The surface covered by this binder lay on a BMC domain-containing protein from Bacillaceae, where a helix ran alongside a β-strand. Hydrophobic side chains lined the middle of the patch, and charged ones stood along its edges. All structures and binding outcomes here were computed predictions, with nothing measured at the bench.

The target sequence: MRKTVGMIETIGIATAIEATDRMLKTADVKLFQVNKTDPALITTYIAGDVTAVYAAIEVGKQTAEQTGALVAYSVISAADGQTLERLIVE

The starting design, a 64-residue minibinder: PSNEKKEEFRRKLVEGIKAIPGVSDGLIKLGQLMLNSDFNTESEQAIADFVKEFIEQAKERVNQ

Modelled complex:
């Protein structure tokens, strides 16, 4: 079984909350990892079916762009089991 | 922080977020993951400040 992983990197807690909330409400994706680095760089990782992840990342990207706090985004389609195991935190 | 302090911060965060009317489980998960990231990099005072700030920002998001 293959799952798609999406990543969005933003500045600040407020943008991360809003973007993540909208991503999770828009599509059937699971939040599984978050990294914080200085200065308040927040990277949020979601997983799900390819269509769900693309829909979620588009919404999260648009949300962060509206505040000017988007840093990066990426999608890894059909990630294999070894890649997912490295990214998924139980 | 000690494991006992980490549990205290987790409890305070989760209870604070759950007290917000209409908050989703997704925001609770987000807060927990961000908190875990801070345990390895931040002072105990900074972690306490993060817990307060996250709850306040979550309230603002839900109240929009």
């Amino acid at each position: 079984m293959r799952k798609t992983v999406g990543m969005i990197e933003t500045i600040g807690i407020a943008t991360a909350i809003e973007a993540t909330d909208r991503m999770l409400k828009t599509a059937d994706v699971k939040l599984f990892q978050v990294n914080k680095t200085d200065p308040a760089l927040i990277t949020t990782y979601i997983a799900g079916d390819v269509t769900a992840v693309y829909a979620a990342i588009e919404v999260g990207k648009q949300t962060a762009e509206q505040t000017g706090a988007l840093v990066a985004y990426s999608v890894i389609s059909a990630a294999d089991g070894q890649t997912l195991e490295r990214l998924i935190v139980e | 922080p000690s494991n006992e302090k980490k549990e205290e911060f987790r409890r305070k965060l989760v209870e604070g977020i759950k007290a917000i009317p209409g908050v989703s489980d997704g925001l609770i998960k987000l807060g927990q993951l961000m908190l875990n990231s801070d345990f390895n990099t931040e002072s105990e005072q900074a972690i306490a400040d993060f817990v307060k700030e996250f709850i306040e920002q979550a309230k603002e998001r839900v109240n929009q």

The binder's second helix reached from the target's helix across to strand residues L31 through K36, while its third helix lay over target I13, A14, I17 and E18. Each mutant was made from the best binder up to that point, called the baseline.

## Mutant 1: L30W

Binder L30, in helix 2, rested against target I17, T20 and L31. Changing it to tryptophan was predicted to be damaging. The indole kept those partners, reached target I13, A16, V34 and I42, and hydrogen-bonded to T20 and T44. The added contacts did not explain the decline, though fitting so large a ring may have strained the packing.

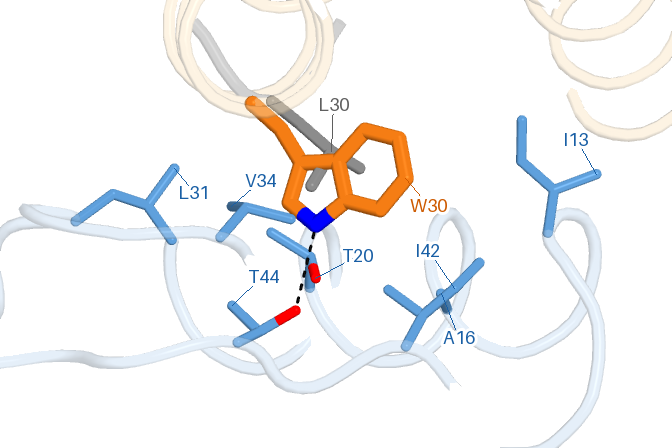
L30W, with the old side chain in gray, the new one in orange, and target residues including T20, V34 and T44 in blue. Only one of the repeated predictions is pictured each time, with dashes for its possible hydrogen bonds; the text goes by what most predictions agree on, which may be fewer bonds.

## Mutant 2: D38Y/E53L/R61K

Binder D38 had formed a salt bridge with target K36, E53 had touched target I13, and R61 had paired with target D21. Replacing all three was predicted to be tolerated, and the baseline stayed. Y38 and L53 kept the same neighbors, K61 paired with target E18, and binder E42 took over the bridge to K36. One set of ion pairs may simply have substituted for another.

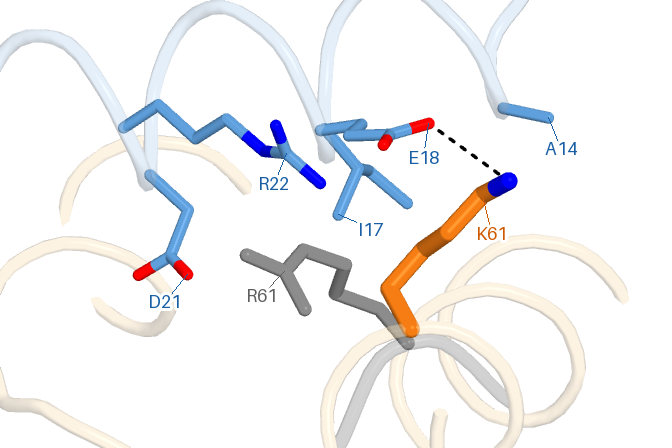
R61K beside target I17, E18, D21 and R22.

## Mutant 3: L27Y/L30E/Q57M

This mutant changed binder L27 and L30, which both leaned on target I17, and Q57, which touched target A14. Computed binding went down sharply, and the binder could not be placed reliably. Burying a glutamate among hydrophobic residues was a plausible cause, but the three effects could not be separated.

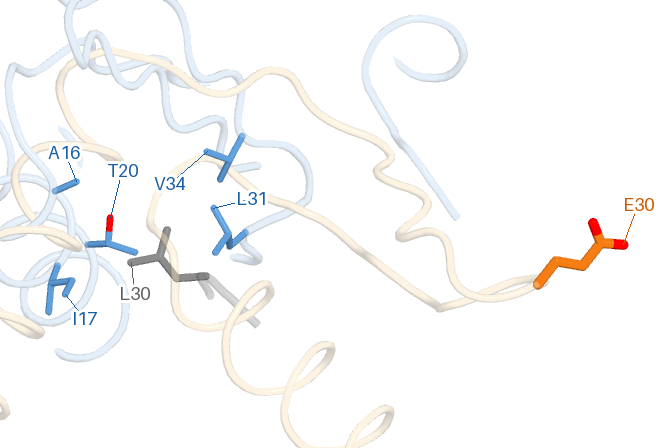
L30E laid onto the baseline's pose, near target I17, T20 and L31.

## Mutant 4: L30M/D38R/F54K

Here the changes fell on the binder's central L30, on D38 opposite target K36, and on F54, which covered target I17 from helix 3. The result was expected to be a far weaker binder, with no dependable binding geometry. Methionine was a mild substitution chemically, but lysine put charge on a hydrophobic contact, and arginine may have repelled K36.

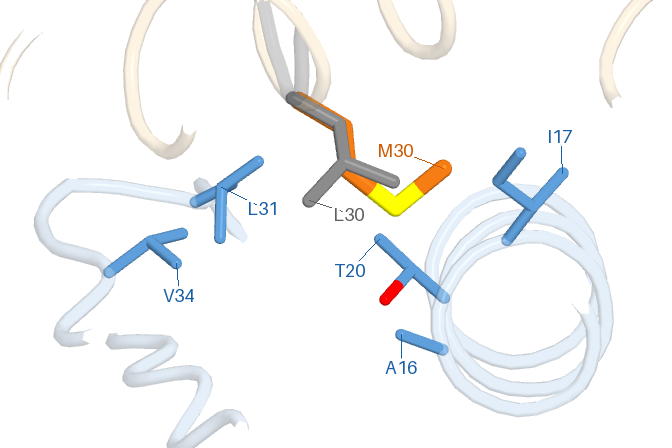
L30M superimposed on the baseline's pose, with target I17, T20, L31 and V34.

## Mutant 5: G26I/M34W/D38E

Along binder helix 2, G26 had only grazed target L24 and L31, M34 had met target V34, K36 and I42, and D38 had paired with K36. Enlarging all three was predicted to be severely damaging. No clear complex emerged, perhaps because the added bulk held the helix away from the target's strand.

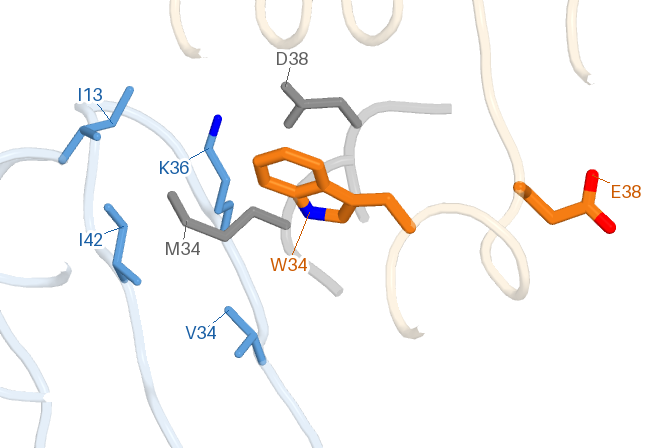
M34W and D38E placed on the baseline's pose, near target I13, V34, K36 and I42.

## Mutant 6: F50A

Binder F50, in helix 3, pressed its ring against target I13. With alanine there, computed binding went down steeply, and the binder's position became uncertain. A methyl group presumably could not replace that hydrophobic cover, and the ring may also have braced the binder's own helices.

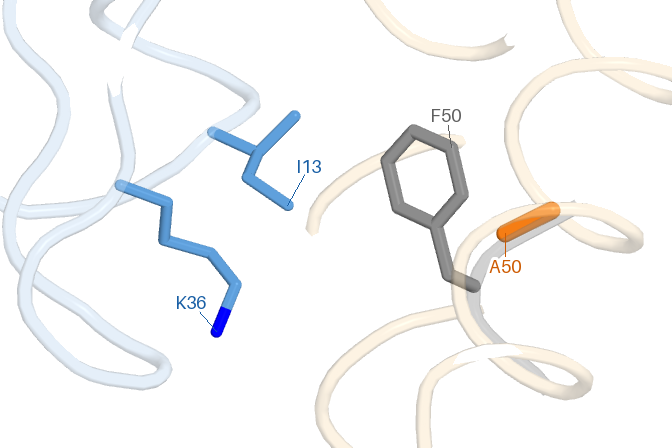
F50A next to target I13 and K36.

## Mutant 7: F54Y

Tyrosine added a single hydroxyl to binder F54, the ring lying on target I17. This was predicted to be highly damaging, leaving no trustworthy arrangement of the two chains. The ring tip probably sat in a tight, nonpolar space, where a hydroxyl would lose its water without finding a hydrogen-bond partner.

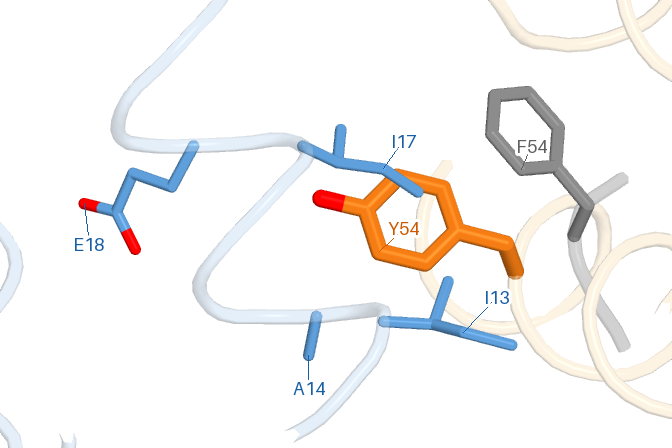
F54Y overlaid on the baseline's pose, with target I13, A14, I17 and E18.

## Mutant 8: L33T/M34S/F54R

Binder L33 had lain along target L31, Q33 and V34, with M34 beside it on the strand and F54 over target I17. The mutant with all three made polar was expected to be a much weaker binder. It found no convincing placement, likely because hydrophobic contact was stripped from both halves of the site at once.

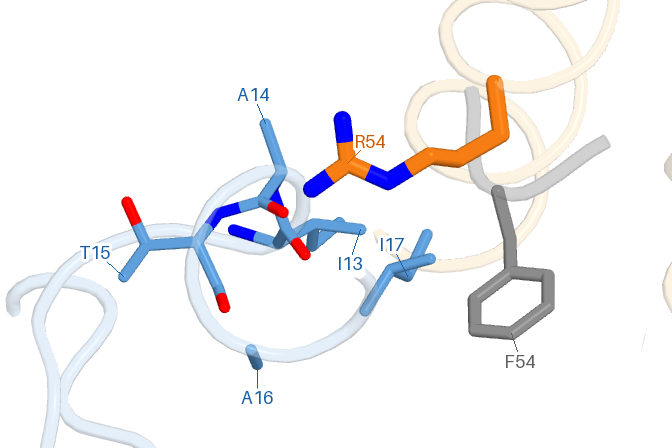
F54R laid onto the baseline's pose, beside target I13 through I17.

## Mutant 9: L30D

Aspartate replaced binder L30, exchanging the leucine against target I17, T20 and L31 for a charged group of roughly similar shape. Computed binding went down dramatically, and no reliable contacts could be assigned. As the only change, it suggested that burying a carboxylate here was too costly.

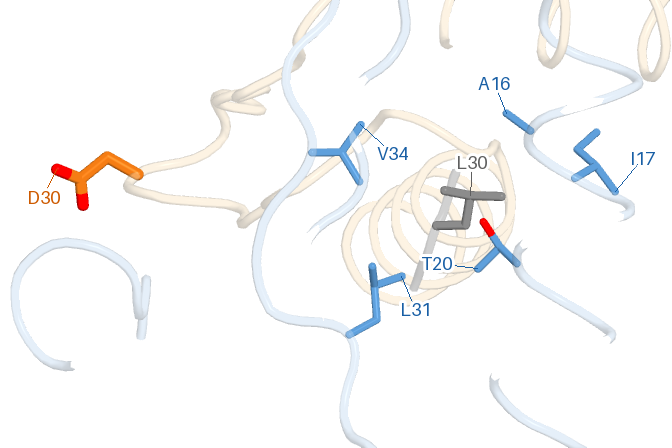
L30D set on the baseline's pose, among target A16, I17, T20, L31 and V34.

## Mutant 10: L27A

Binder L27, early in helix 2, spanned target I17 and D21. Trimming it to alanine was predicted to be very damaging, and the docking became unclear. Since alanine suits helices well, the likelier problem was lost packing around target I17.

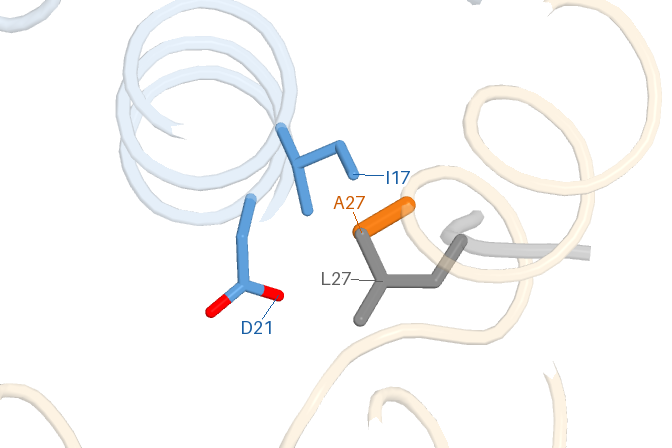
L27A facing target I17 and D21.

## Mutant 11: I17L

The binder's own I17, in helix 1, made no consistent contact with the target. When it became leucine, computed binding went up, and this mutant became the baseline. L17 had no lasting target contact either, so the interface offered no explanation. Leucine may have favored the helix or fitted the binder's core better.

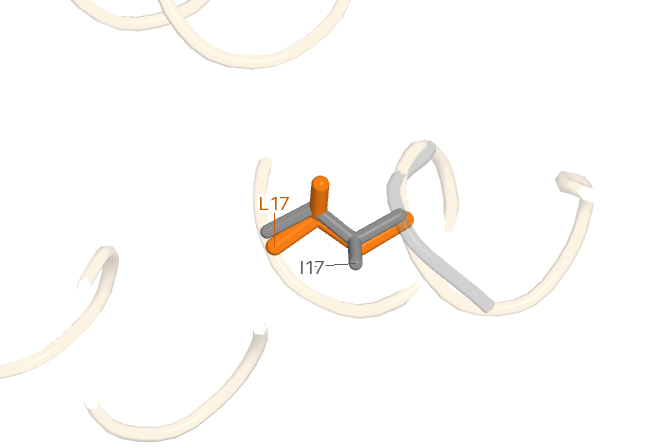
I17L in the binder, with no target residue near enough to be drawn.

## Mutant 12: F54D

In the new baseline, binder F54 touched both target I13 and I17. An aspartate there was expected to give a far weaker binder, and its placement could not be trusted. Together with the tyrosine result, this suggested that the two target isoleucines called for a wholly nonpolar partner.

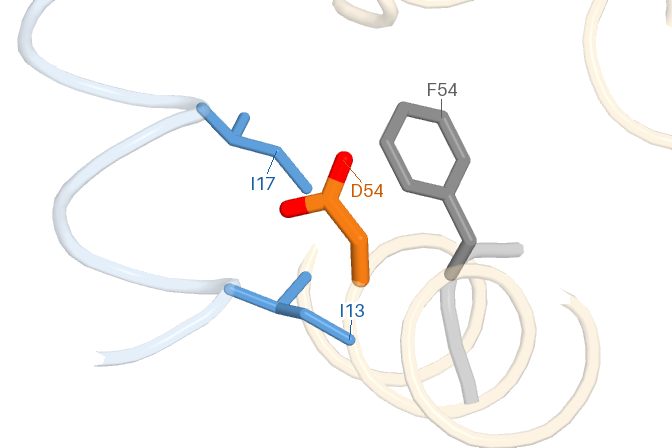
F54D superimposed on the baseline's pose, opposite target I13 and I17.

## Mutant 13: D38M

Methionine replaced binder D38, the helix 2 residue salt-bridged to target K36. The change was predicted to be advantageous and was carried forward. M38 still lay against K36, without the ion pair, while binder M34 lost its contact with that lysine. Binder L30, S37 and F50 newly reached target V34, N35 and K36, respectively. Covering the lysine's hydrocarbon stem may have been worth more than an exposed salt bridge.

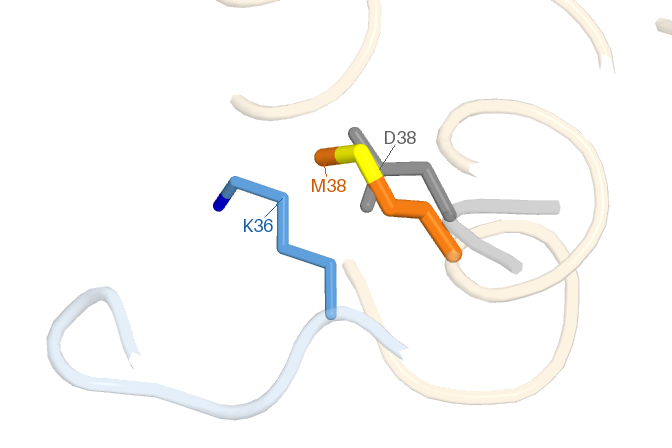
D38M alongside target K36.

## Mutant 14: M34F

Binder M34, now touching target V34 and I42, became phenylalanine. Computed binding went down. The ring added target I13 and K36, and binder E42 gained a salt bridge to K36, but binder K29, L30 and S37 lost contacts along the target's strand. A rigid ring probably propped helix 2 away from that surface.

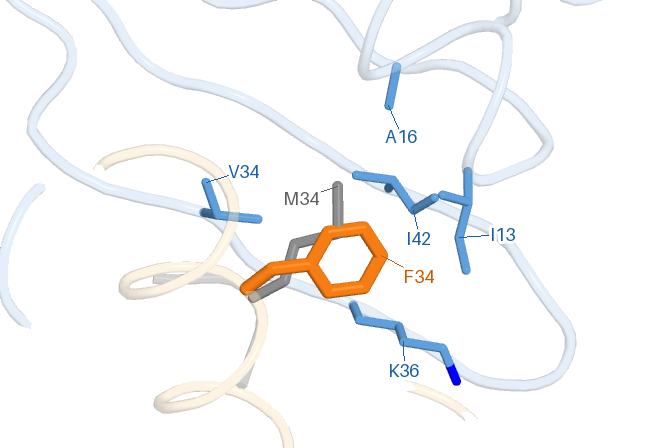
M34F among target I13, V34, K36 and I42.

## Mutant 15: L27I/M34A/R61Y

Binder L27 had touched target I17 and D21, and M34 target V34 and I42. Binder R61 had bridged to target D21 while sitting near the like-charged R22. The triple mutant was expected to be a stronger binder and became the baseline.

I27 kept the leucine's partners, A34 retained only V34, and Y61 lay over target I17, E18 and D21, hydrogen-bonding to D21. Binder S24 also bonded to D21, and L30 exchanged target L31 for A16. Relief of charge repulsion or a closer seat for helix 2 could have helped, but no change was tested alone.

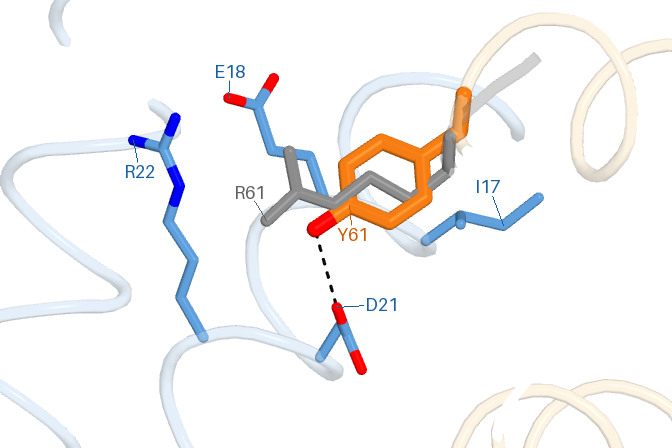
R61Y beside target I17, E18, D21 and R22.

## Mutant 16: I27R

Arginine replaced binder I27, which lay against target I17 and D21. The change was predicted to be strongly damaging. R27 still touched I17 and formed a salt bridge with D21, but the binder shifted, L30 left target T20, and Y61 lost its hydrogen bond. The new ion pair apparently came at the expense of the surrounding fit.

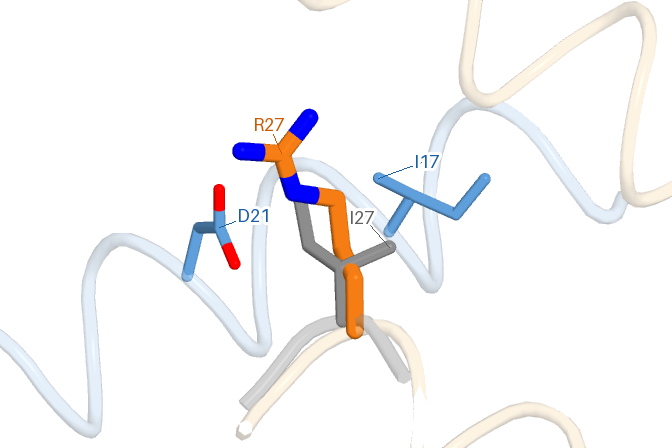
I27R with target I17 and D21.

## Mutant 17: K29L/F39L/E42K

Binder K29 had rested on target L31, F39 had no regular target partner, and loop residue E42 had only brushed target K36 and D38. Changing them together was predicted to be tolerated, without displacing the baseline. L29 stayed on L31, binder L30 regained it, and K42 formed a salt bridge with target D38. That peripheral pair may have been too exposed to water to add much.

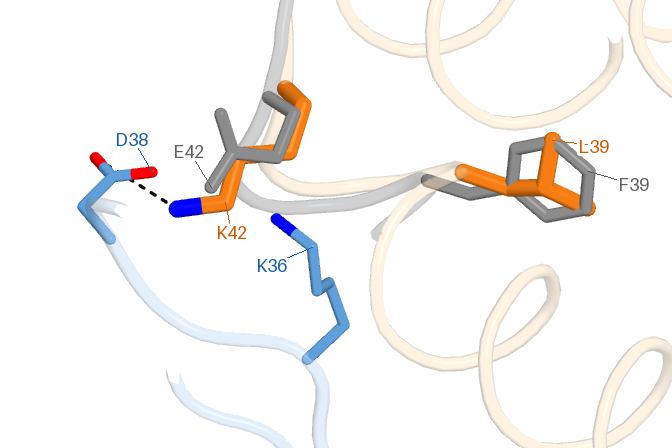
E42K and F39L, with target K36 and D38.

## Mutant 18: K12E/V51I/Q57A

Binder K12 in helix 1 and V51 in helix 3 lacked persistent target contacts, whereas Q57 touched target I13 and A14. After these changes, computed binding stayed about level, and the baseline was retained. A57 kept only I13, and binder E53 slipped off that residue, suggesting that these outer contacts contributed little.

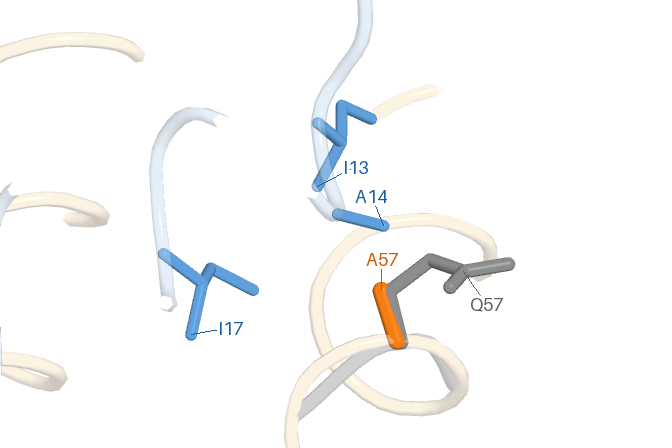
Q57A near target I13, A14 and I17.

## Mutant 19: L30T/M38Y/Y61M

Binder L30 had nestled among target A16, I17, T20 and V34, M38 had covered target K36, and Y61 had bonded to target D21. This mutant was expected to be a much weaker binder. T30 scarcely reached the target and M61 lost D21, although Y38 gained a hydrogen bond to K36. A gap at the center was a likely cause, though the blame could not be divided.

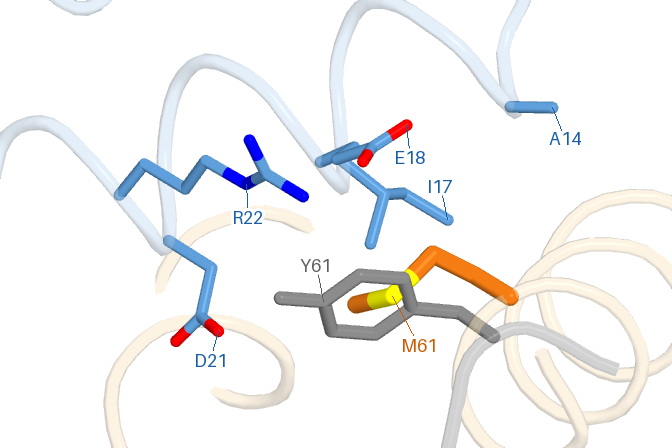
Y61M beside target I17, E18 and D21.

## What the predictions favored

The best design was mutant 15, carrying I17L/L27I/M34A/D38M/R61Y. It was predicted to bind far better than the start, with a confidently modelled interface.

Its sequence: PSNEKKEEFRRKLVEGLKAIPGVSDGIIKLGQLALNSMFNTESEQAIADFVKEFIEQAKEYVNQ

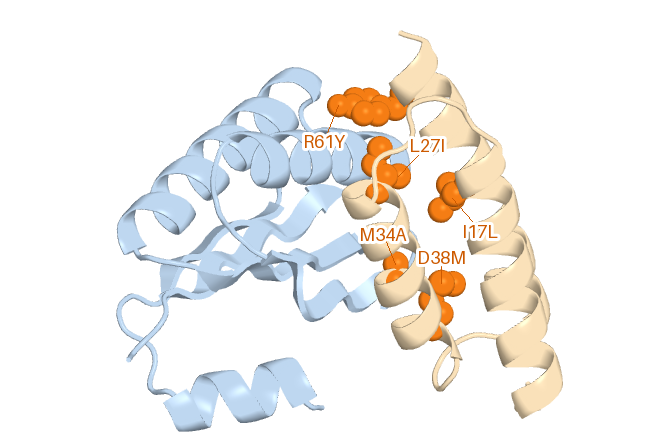
The whole final complex, with the target pale blue, the binder pale orange, and side chains that differ from the start as orange spheres.

Above all, the predictions favored a closely fitted hydrophobic center. On the binder, that meant leucine at 30 between the target's helix and strand, leucine or isoleucine at 27 against target I17, and phenylalanines at 50 and 54 over target I13 and I17. Binder L33 followed the strand, S37 hydrogen-bonded to the backbone of target K36, and position 34 accommodated methionine or, alongside other changes, alanine.

At the edges, they favored methionine over aspartate at binder position 38, and the best combination offered target D21 neutral hydrogen bonds from S24 and Y61. Binder positions 29, 42, 53 and 57 appeared more forgiving, while leucine at 17 helped from outside the interface.

The predictions argued against charge at binder positions 27, 30 and 54, even a hydroxyl on the ring at 54, large aromatics at 30 or 34, and alanine at 27 or 50. Extra contacts and salt bridges did not by themselves raise computed binding, so on this surface the central hydrophobic fit was the first thing to protect.